# Shaping a minibinder against a HIT domain-containing protein

An aspartate on a loop of the target, a HIT domain-containing protein, puts a negative charge beside a patch of proline, leucine and valine. A binder for this site therefore faces both polar and greasy surfaces.

Target sequence: MRSPGCPLCESAGGELVATGAHFRLIRADEAGFPAFYRLVWGDHVAEFSDLAADERQHCMEAVAAAERLVREHLSPDKVNLAALGNQVPHLHWHLIARFRWDSHFPSPVWAAAQRPAPADKLAALQARLPALDQALRQRLAF

Starting minibinder, 64 residues: QPKRVYSPAQIKEFKKQKKIMVRYLKQRIKEAKSSAEKKQLQALLNKALKAKNPHDLSRIQYYQ

Backbone model:
Amino acid sequence: MRSPGCPLCESAGGELVATGAHFRLIRADEAGFPAFYRLVWGDHVAEFSDLAADERQHCMEAVAAAERLVREHLSPDKVNLAALGNQVPHLHWHLIARFRWDSHFPSPVWAAAQRPAPADKLAALQARLPALDQALRQRLAF
Amino acid sequence: QPKRVYSPAQIKEFKKQKKIMVRYLKQRIKEAKSSAEKKQLQALLNKALKAKNPHDLSRIQYYQ
């Protein structure tokens, strides 16, 4: 199901990393957060509970698989998972690698920044993204 | 914040995403039921119109 005018129906919504049977994984271009992904459900569905039980399971298995690869490749202090949707209601799960040195830790990325993120650490993460994205592409083809 | 170098493909996708975002925000402003919501949406639209690269567009927090 598509909704006319929905940005996530009409475009990828970011850099396309992986495509599964019922979802896609994109990466946001966030300079302070190099590993900021969104798992976007393929059909325009507003709420997670609007999915059938097997679709909810499929969605969360994909989120878990992506999270595992982010952890393996980047060793973040935490991964933040959230489905908000107040601006664009099309169901998408944020998946954000968090580090104690990042600009917002321990606050959510939508809160005020607390410090500058060190450029060398951001560059080091950026350098790991091609291998992580390739692993995500291969793992999430289900 | 380190500056990114963008490929031609990334810029092409940015221009497409910006066009869609601007259209969507204009539609939401037209349909908004309160002046507070209109004001918030207008601020997002102004930032989107000023965006010159994918990073500018992402910082608008459009995909909350």

All structures and binding outcomes here come from a computational model, and none has been measured.

At the start, the binder's N-terminal loop and helix 3 meet that aspartate, target Asp29. Helix 1 lies along target Pro7, and the C-terminal tail reaches toward target His92 and Trp110. Each mutant is built on and compared with the best design so far, called the reference. Residues belong to the binder unless marked as the target's.

## Mutant 1: P54N, Y62S, Y63F, Q64L

The predicted affinity of the P54N, Y62S, Y63F, Q64L mutant probably sinks below the reference's. In the reference tail, Tyr62 and Tyr63 cover target Pro7 and Val88, and Gln64 rests on target Trp110. Pro54 in helix 3 only grazes target Asp29.

The mutant cannot be placed reliably, so its contacts are unknown. Serine would give up much of the nonpolar surface at position 62, but no single change can be blamed.

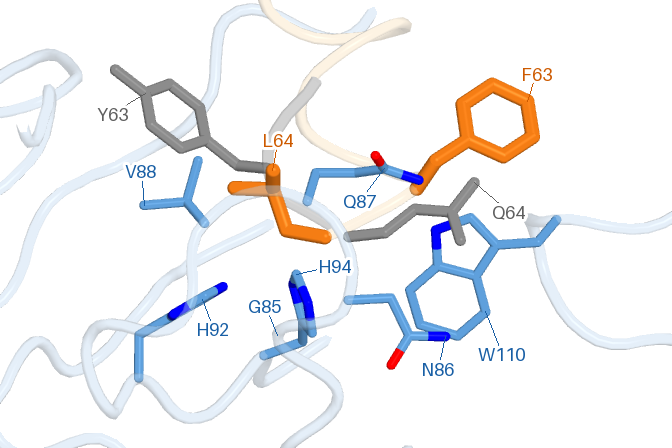
Q64L and Y63F, with old side chains in gray, new ones in orange, and target residues including Val88, His92 and Trp110 in blue. Only one of the repeated predictions is pictured each time, with dashes for its possible hydrogen bonds; the description keeps to bonds found in a majority of the models.

## Mutant 2: Q1I, E13F, Y63F

For Q1I, E13F and Y63F, the affinity prediction points down, with no dependable bound structure. Gln1 at the N-terminus and Glu13 in helix 1 hardly reach the target, whereas Tyr63 nestles among target Pro7, Leu8, Gly13, Arg38 and Val88. Phenylalanine keeps that ring but drops its hydroxyl. This may matter, though Y63F again comes with other changes.

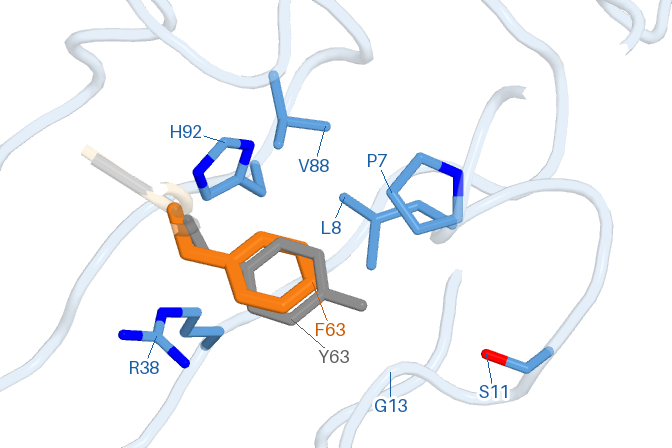
Y63F among target Pro7, Leu8, Arg38 and Val88.

## Mutant 3: Y63T

Here the change is Y63T alone, and predicted binding worsens. Besides packing its ring, Tyr63 hydrogen-bonds through its backbone to target His92 and His94. The mutant has no convincing placement. Short, branched threonine probably cannot fill the ring's space, and may also unsettle those backbone bonds.

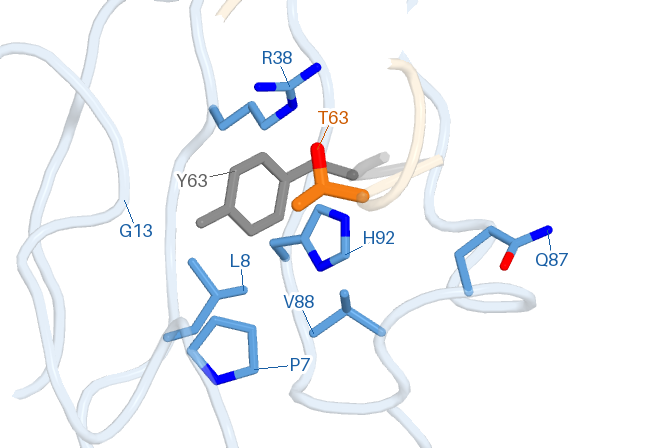
Y63T with target Pro7, Leu8, Arg38 and His92.

## Mutant 4: E13L

With E13L in place, the target is expected to be engaged less well than by the reference. Glu13 only brushes target Ser11 and Ala12, and the leucine version yields no trustworthy complex. The contacts do not explain this loss.

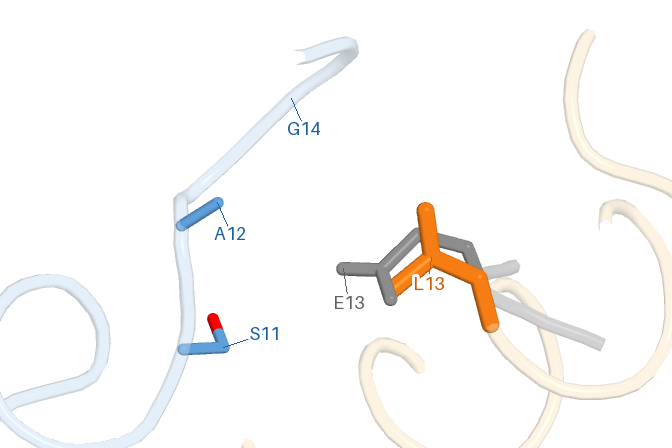
E13L near target Ser11, Ala12 and Gly14.

## Mutant 5: Q17L, R28Y, Q61Y, Y62F

The modelled interaction between the target and the Q17L, R28Y, Q61Y, Y62F mutant suffers. In the reference, helix 1 sets Gln17 against target Gly13, while Arg28 hydrogen-bonds to the backbone and side chain of target Gln87. In the tail, Gln61 leans on target Trp110, and Tyr62 on target Pro7 and Val88.

The new arrangement is uncertain. Tyrosine would struggle to reproduce arginine's hydrogen bonds, which is one possible cause among several.

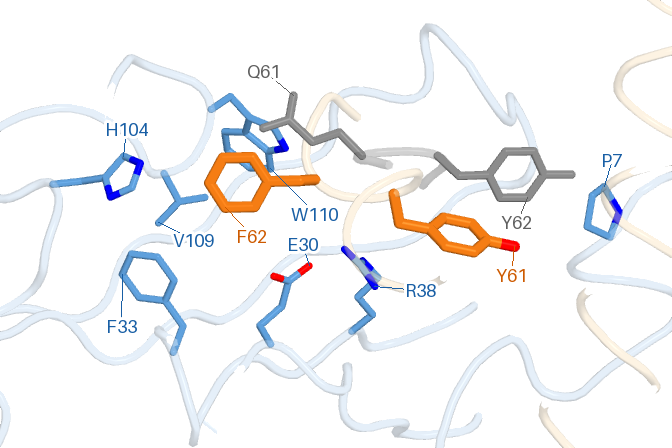
Y62F and Q61Y, overlaid on the reference's pose, with target Pro7, Glu30 and Trp110.

## Mutant 6: R4K

The R4K mutant's computed affinity probably stays level with the reference's. Arg4, in the N-terminal loop, forms a salt bridge with target Asp29, while lysine keeps the charge but finds no lasting contact. That bridge therefore seems dispensable in this setting. The starting design remains the reference.

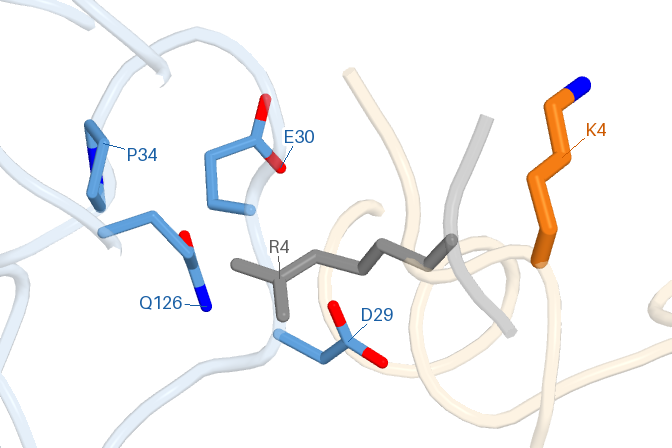
R4K with target Asp29, Glu30, Pro34 and Gln126.

## Mutant 7: Q17E, Q40N, S58A, Q61I

Q17E, Q40N, S58A and Q61I come back with lower predicted affinity and no clear binding geometry. Originally Gln17 touches target Gly13, Ser58 in helix 3 touches target Asp29, and Gln61 touches target Trp110. Gln40 in helix 2 scarcely reaches target Gln87. An added negative charge may sit badly at this acidic site, but the other changes could equally contribute.

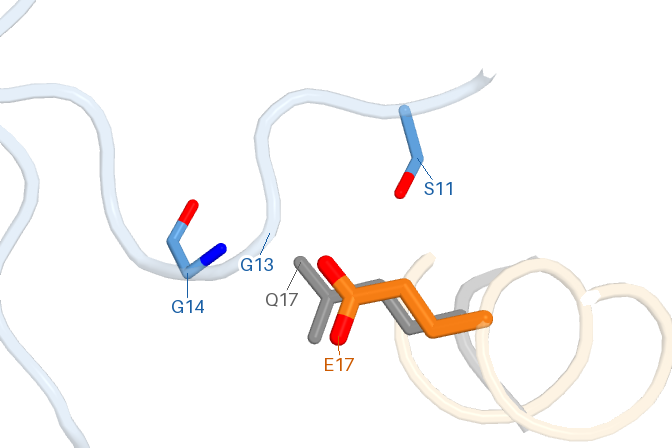
Q17E beside target Ser11, Gly13 and Gly14.

## Mutant 8: H55R

Here the change is H55R alone, and predicted binding improves. His55 in helix 3 lies against target Ala31 and uses its backbone to hydrogen-bond to target Asp29. Arg55 packs against both and forms a salt bridge with the aspartate.

Histidine is mostly uncharged at neutral pH, so a longer, reliably positive side chain plausibly suits this loop better. Elsewhere, Gln1 gains contact with target Leu122 and Arg28 packs against target Gln87, although Arg4 now sits near the like charge of target Arg27. H55R is carried forward.

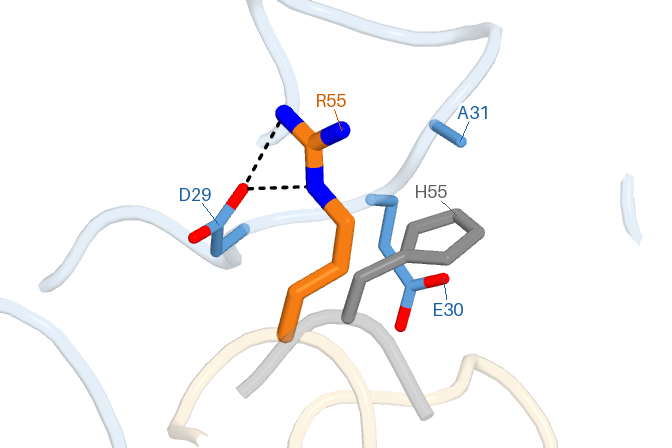
H55R against target Asp29, Glu30 and Ala31.

## Mutant 9: R4K, I20L, M21Y, R55A

With R4K, I20L, M21Y and R55A in place, the target is predicted to be engaged far worse than by the reference. No reliable complex emerges. Alanine cannot keep Arg55's salt bridge, and Lys4 may lose Arg4's bridges to target Glu15 and Asp29. Ile20 and Met21 both lie on target Pro7, so helix 1 is altered too. Disturbing both patches together may account for the size of the drop.

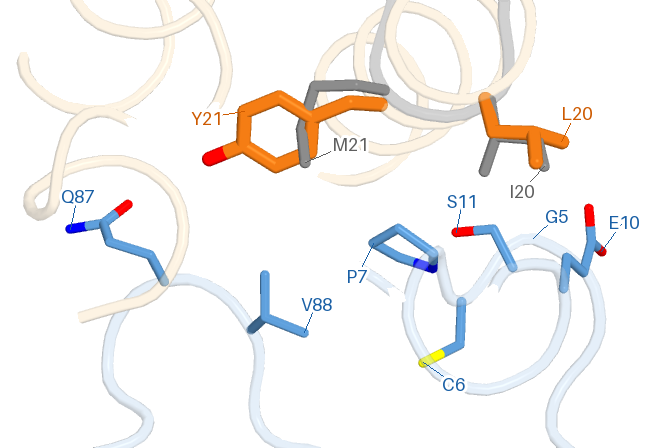
I20L and M21Y around target Pro7, Glu10 and Val88.

## Mutant 10: I20V, L44A, R55M, Q64F

The computed interaction between the target and the I20V, L44A, R55M, Q64F mutant suffers. Val20 keeps isoleucine's contacts, while Ala44 in helix 2 loses a faint touch on target Gln87. Phe64 packs against target Leu84, Gln87 and Trp110 as glutamine does, but its backbone bonding shifts from target Gly85 to target Asn86 and Gln87.

Met55 still touches target Asp29, but lacks the salt bridge and the contact with target Ala31. That fits a role for charge at position 55, without isolating it.

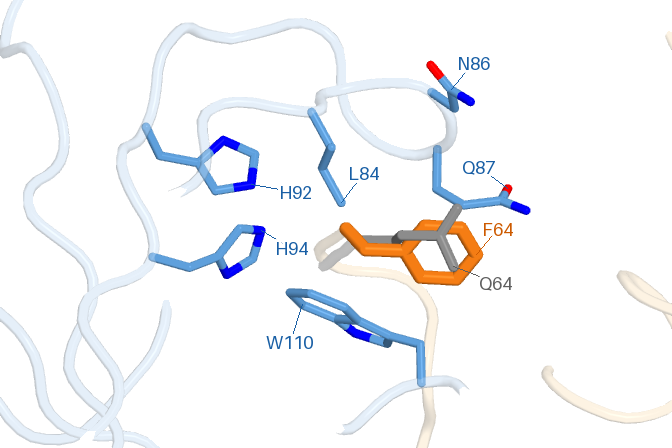
Q64F with target Leu84, Asn86, Gln87 and Trp110.

## Mutant 11: P2Q, S58Y, Y63D

For P2Q, S58Y and Y63D, the affinity prediction points sharply down, and the binder's position is unresolved. Pro2 and Ser58 make little or no contact in the reference, while Tyr63 sits against target Leu8, Arg38 and Val88. Aspartate removes the ring and brings a charge toward partly nonpolar surroundings. Given Y63T, it is a likely culprit, though a bulky Tyr58 could add to the damage.

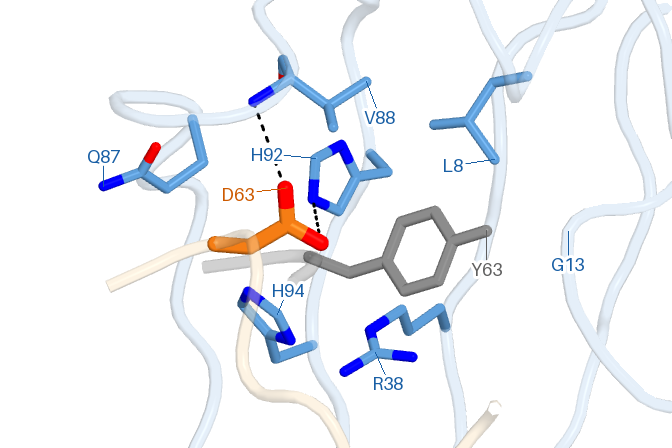
Y63D among target Leu8, Arg38, Val88 and His92.

## Mutant 12: A32S, S58N, I60T, Y62I

This time the changes are A32S, S58N, I60T and Y62I, and predicted binding improves. Where Ser58 only skims the acidic loop, Asn58 hydrogen-bonds to target Glu30 and the backbone of target Asp29. Tyr62 in this reference merely grazes target Gln87, whereas Ile62 packs against target Val88. Tyr63 also regains target Pro7 and adds a backbone bond to target Arg38.

Positions 32 and 60 make no stable contact before or after. The longer polar reach at 58 and compact hydrophobe at 62 are thus the likelier contributors, though neither is tested alone. All four changes enter the reference.

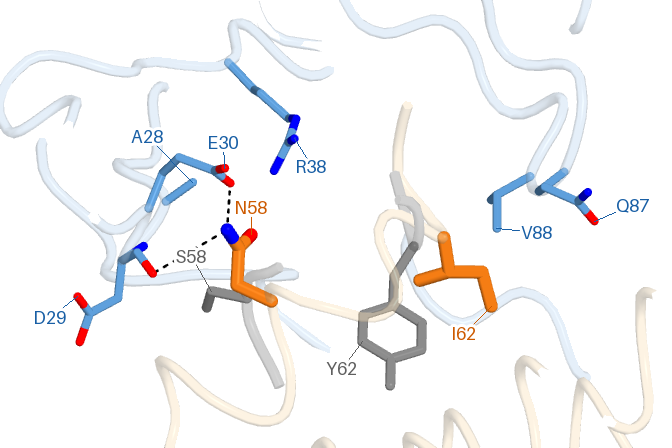
Y62I and S58N with target Asp29, Glu30, Gln87 and Val88.

## Mutant 13: I20V

With I20V in place, the target is expected to be engaged about as well as by the reference. Both side chains pack against target Pro7 and Glu10, so isoleucine's extra carbon appears unnecessary. The reference keeps Ile20.

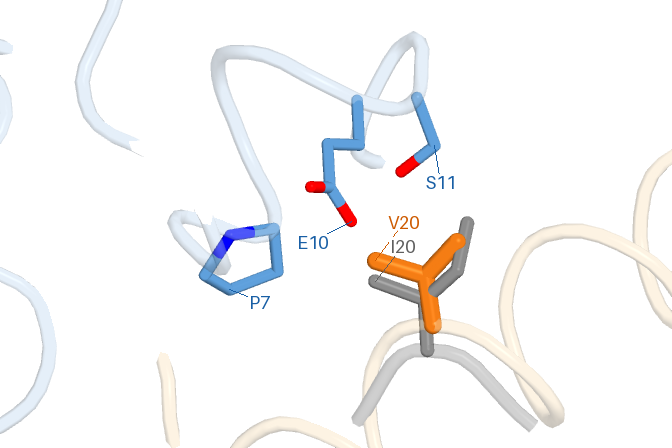
I20V beside target Pro7, Glu10 and Ser11.

## Mutant 14: I20Y, P54Q, N58R

The modelled interaction between the target and the I20Y, P54Q, N58R mutant suffers badly. Tyr20 still meets target Pro7 and Glu10, and position 54 remains marginal. Arg58 loses the hydrogen bond to target Glu30 but gains a salt bridge with target Asp29 and packing on target Ala31, which Arg55 gives up.

The contacts do not readily explain so large a loss. The arginines may compete, or tyrosine may crowd helix 1. Either way, an extra salt bridge does not guarantee a better prediction.

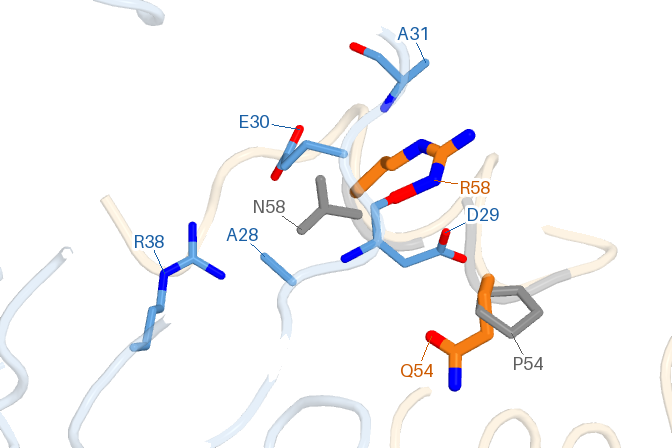
N58R and P54Q near target Asp29, Glu30 and Ala31.

## Mutant 15: Q10R

The Q10R mutant's predicted affinity probably stays level with the reference's. Gln10 in helix 1 has no steady partner. Arginine reaches target Glu15 without forming a salt bridge, and such a peripheral touch may be worth little. The change is not kept.

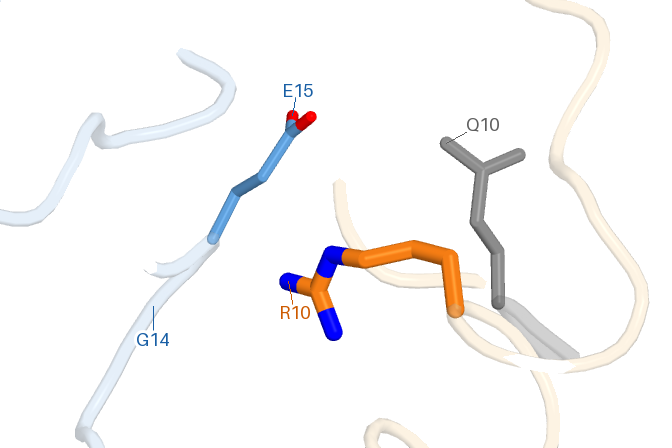
Q10R beside target Gly14 and Glu15.

## Mutant 16: I20K, Y24Q, R55V

I20K, Y24Q and R55V come back with far lower predicted affinity and no credible placement. In the reference, Ile20 and Tyr24 of helix 1 share target Pro7. Tyr24 also covers target Val88 and hydrogen-bonds to the backbone of target Gln87. Polar replacements probably weaken that hydrophobic face, while valine at 55 cannot pair with the charge of target Asp29.

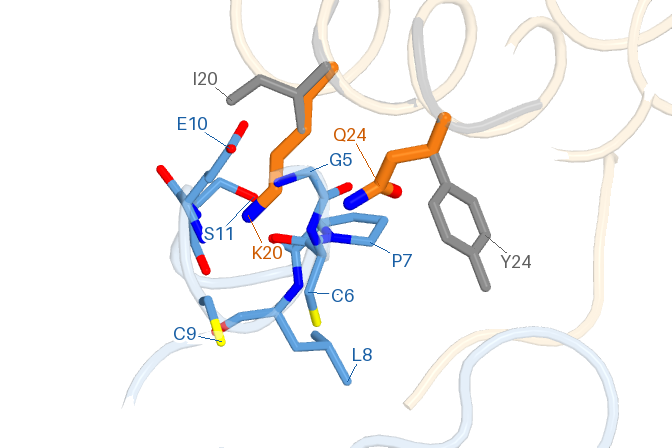
Y24Q and I20K, overlaid on the reference's pose, with target Pro7, Leu8 and Glu10.

## Mutant 17: I20V, M21Q, L44R

This time the changes are I20V, M21Q and L44R, and predicted binding improves. Val20 retains target Pro7 and Glu10, and position 21 has no steady contact before or after. Arg44 lies on target Gln87 as leucine does, and Ile62 gains target Pro7.

Since I20V alone is neutral, the gain probably involves M21Q, L44R or the combination. Arginine may suit its polar neighbor better than leucine, but the contacts do not settle this. All three changes are kept.

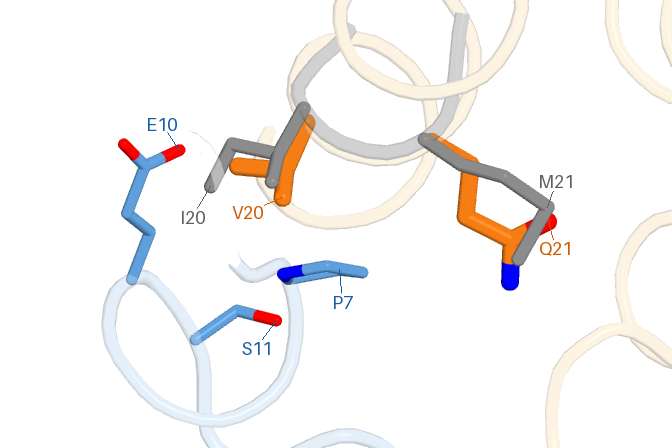
I20V and M21Q near target Pro7, Glu10 and Ser11.

## The resulting design

Mutant 17 is the best overall and is predicted to bind far better than the starting design. It carries I20V, M21Q, A32S, L44R, H55R, S58N, I60T and Y62I.

Final sequence: QPKRVYSPAQIKEFKKQKKVQVRYLKQRIKESKSSAEKKQLQARLNKALKAKNPRDLNRTQIYQ

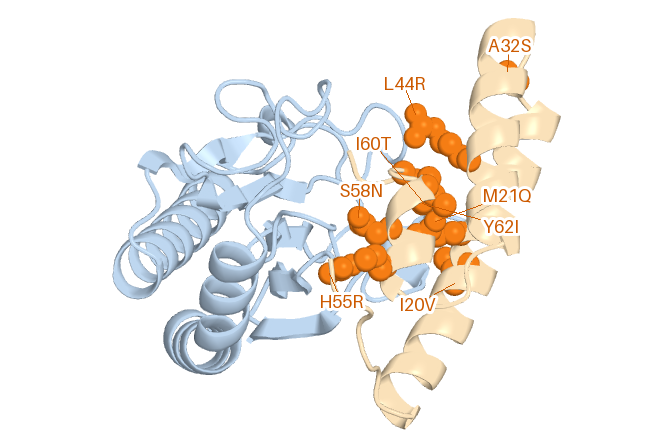
The whole final complex, with the target in pale blue, the binder in pale orange and side chains that differ from the start as orange spheres.

## What this target wants from a binder

At the acidic loop around target Asp29 and Glu30, the predictions favor arginine at binder position 55, the only gain traced to a single change. Less directly, they favor a modest, neutral hydrogen-bonding residue such as asparagine at 58.

Over target Pro7, Leu8 and Val88, they favor tyrosine at 63, with its ring packed and its backbone bonded to target Arg38 and His92. Compact hydrophobes flank it, isoleucine at 62 and valine or isoleucine at 20. The best design also keeps Tyr24 and Arg28 hydrogen-bonded to target Gln87, with Arg44 alongside, though none of these is tested alone.

The predictions argue against shrinking Tyr63 or putting leucine in place of Glu13. On the weaker evidence of combined changes, they also discourage removing the charge at 55, placing bulky residues at 58, and putting large or charged side chains at 20.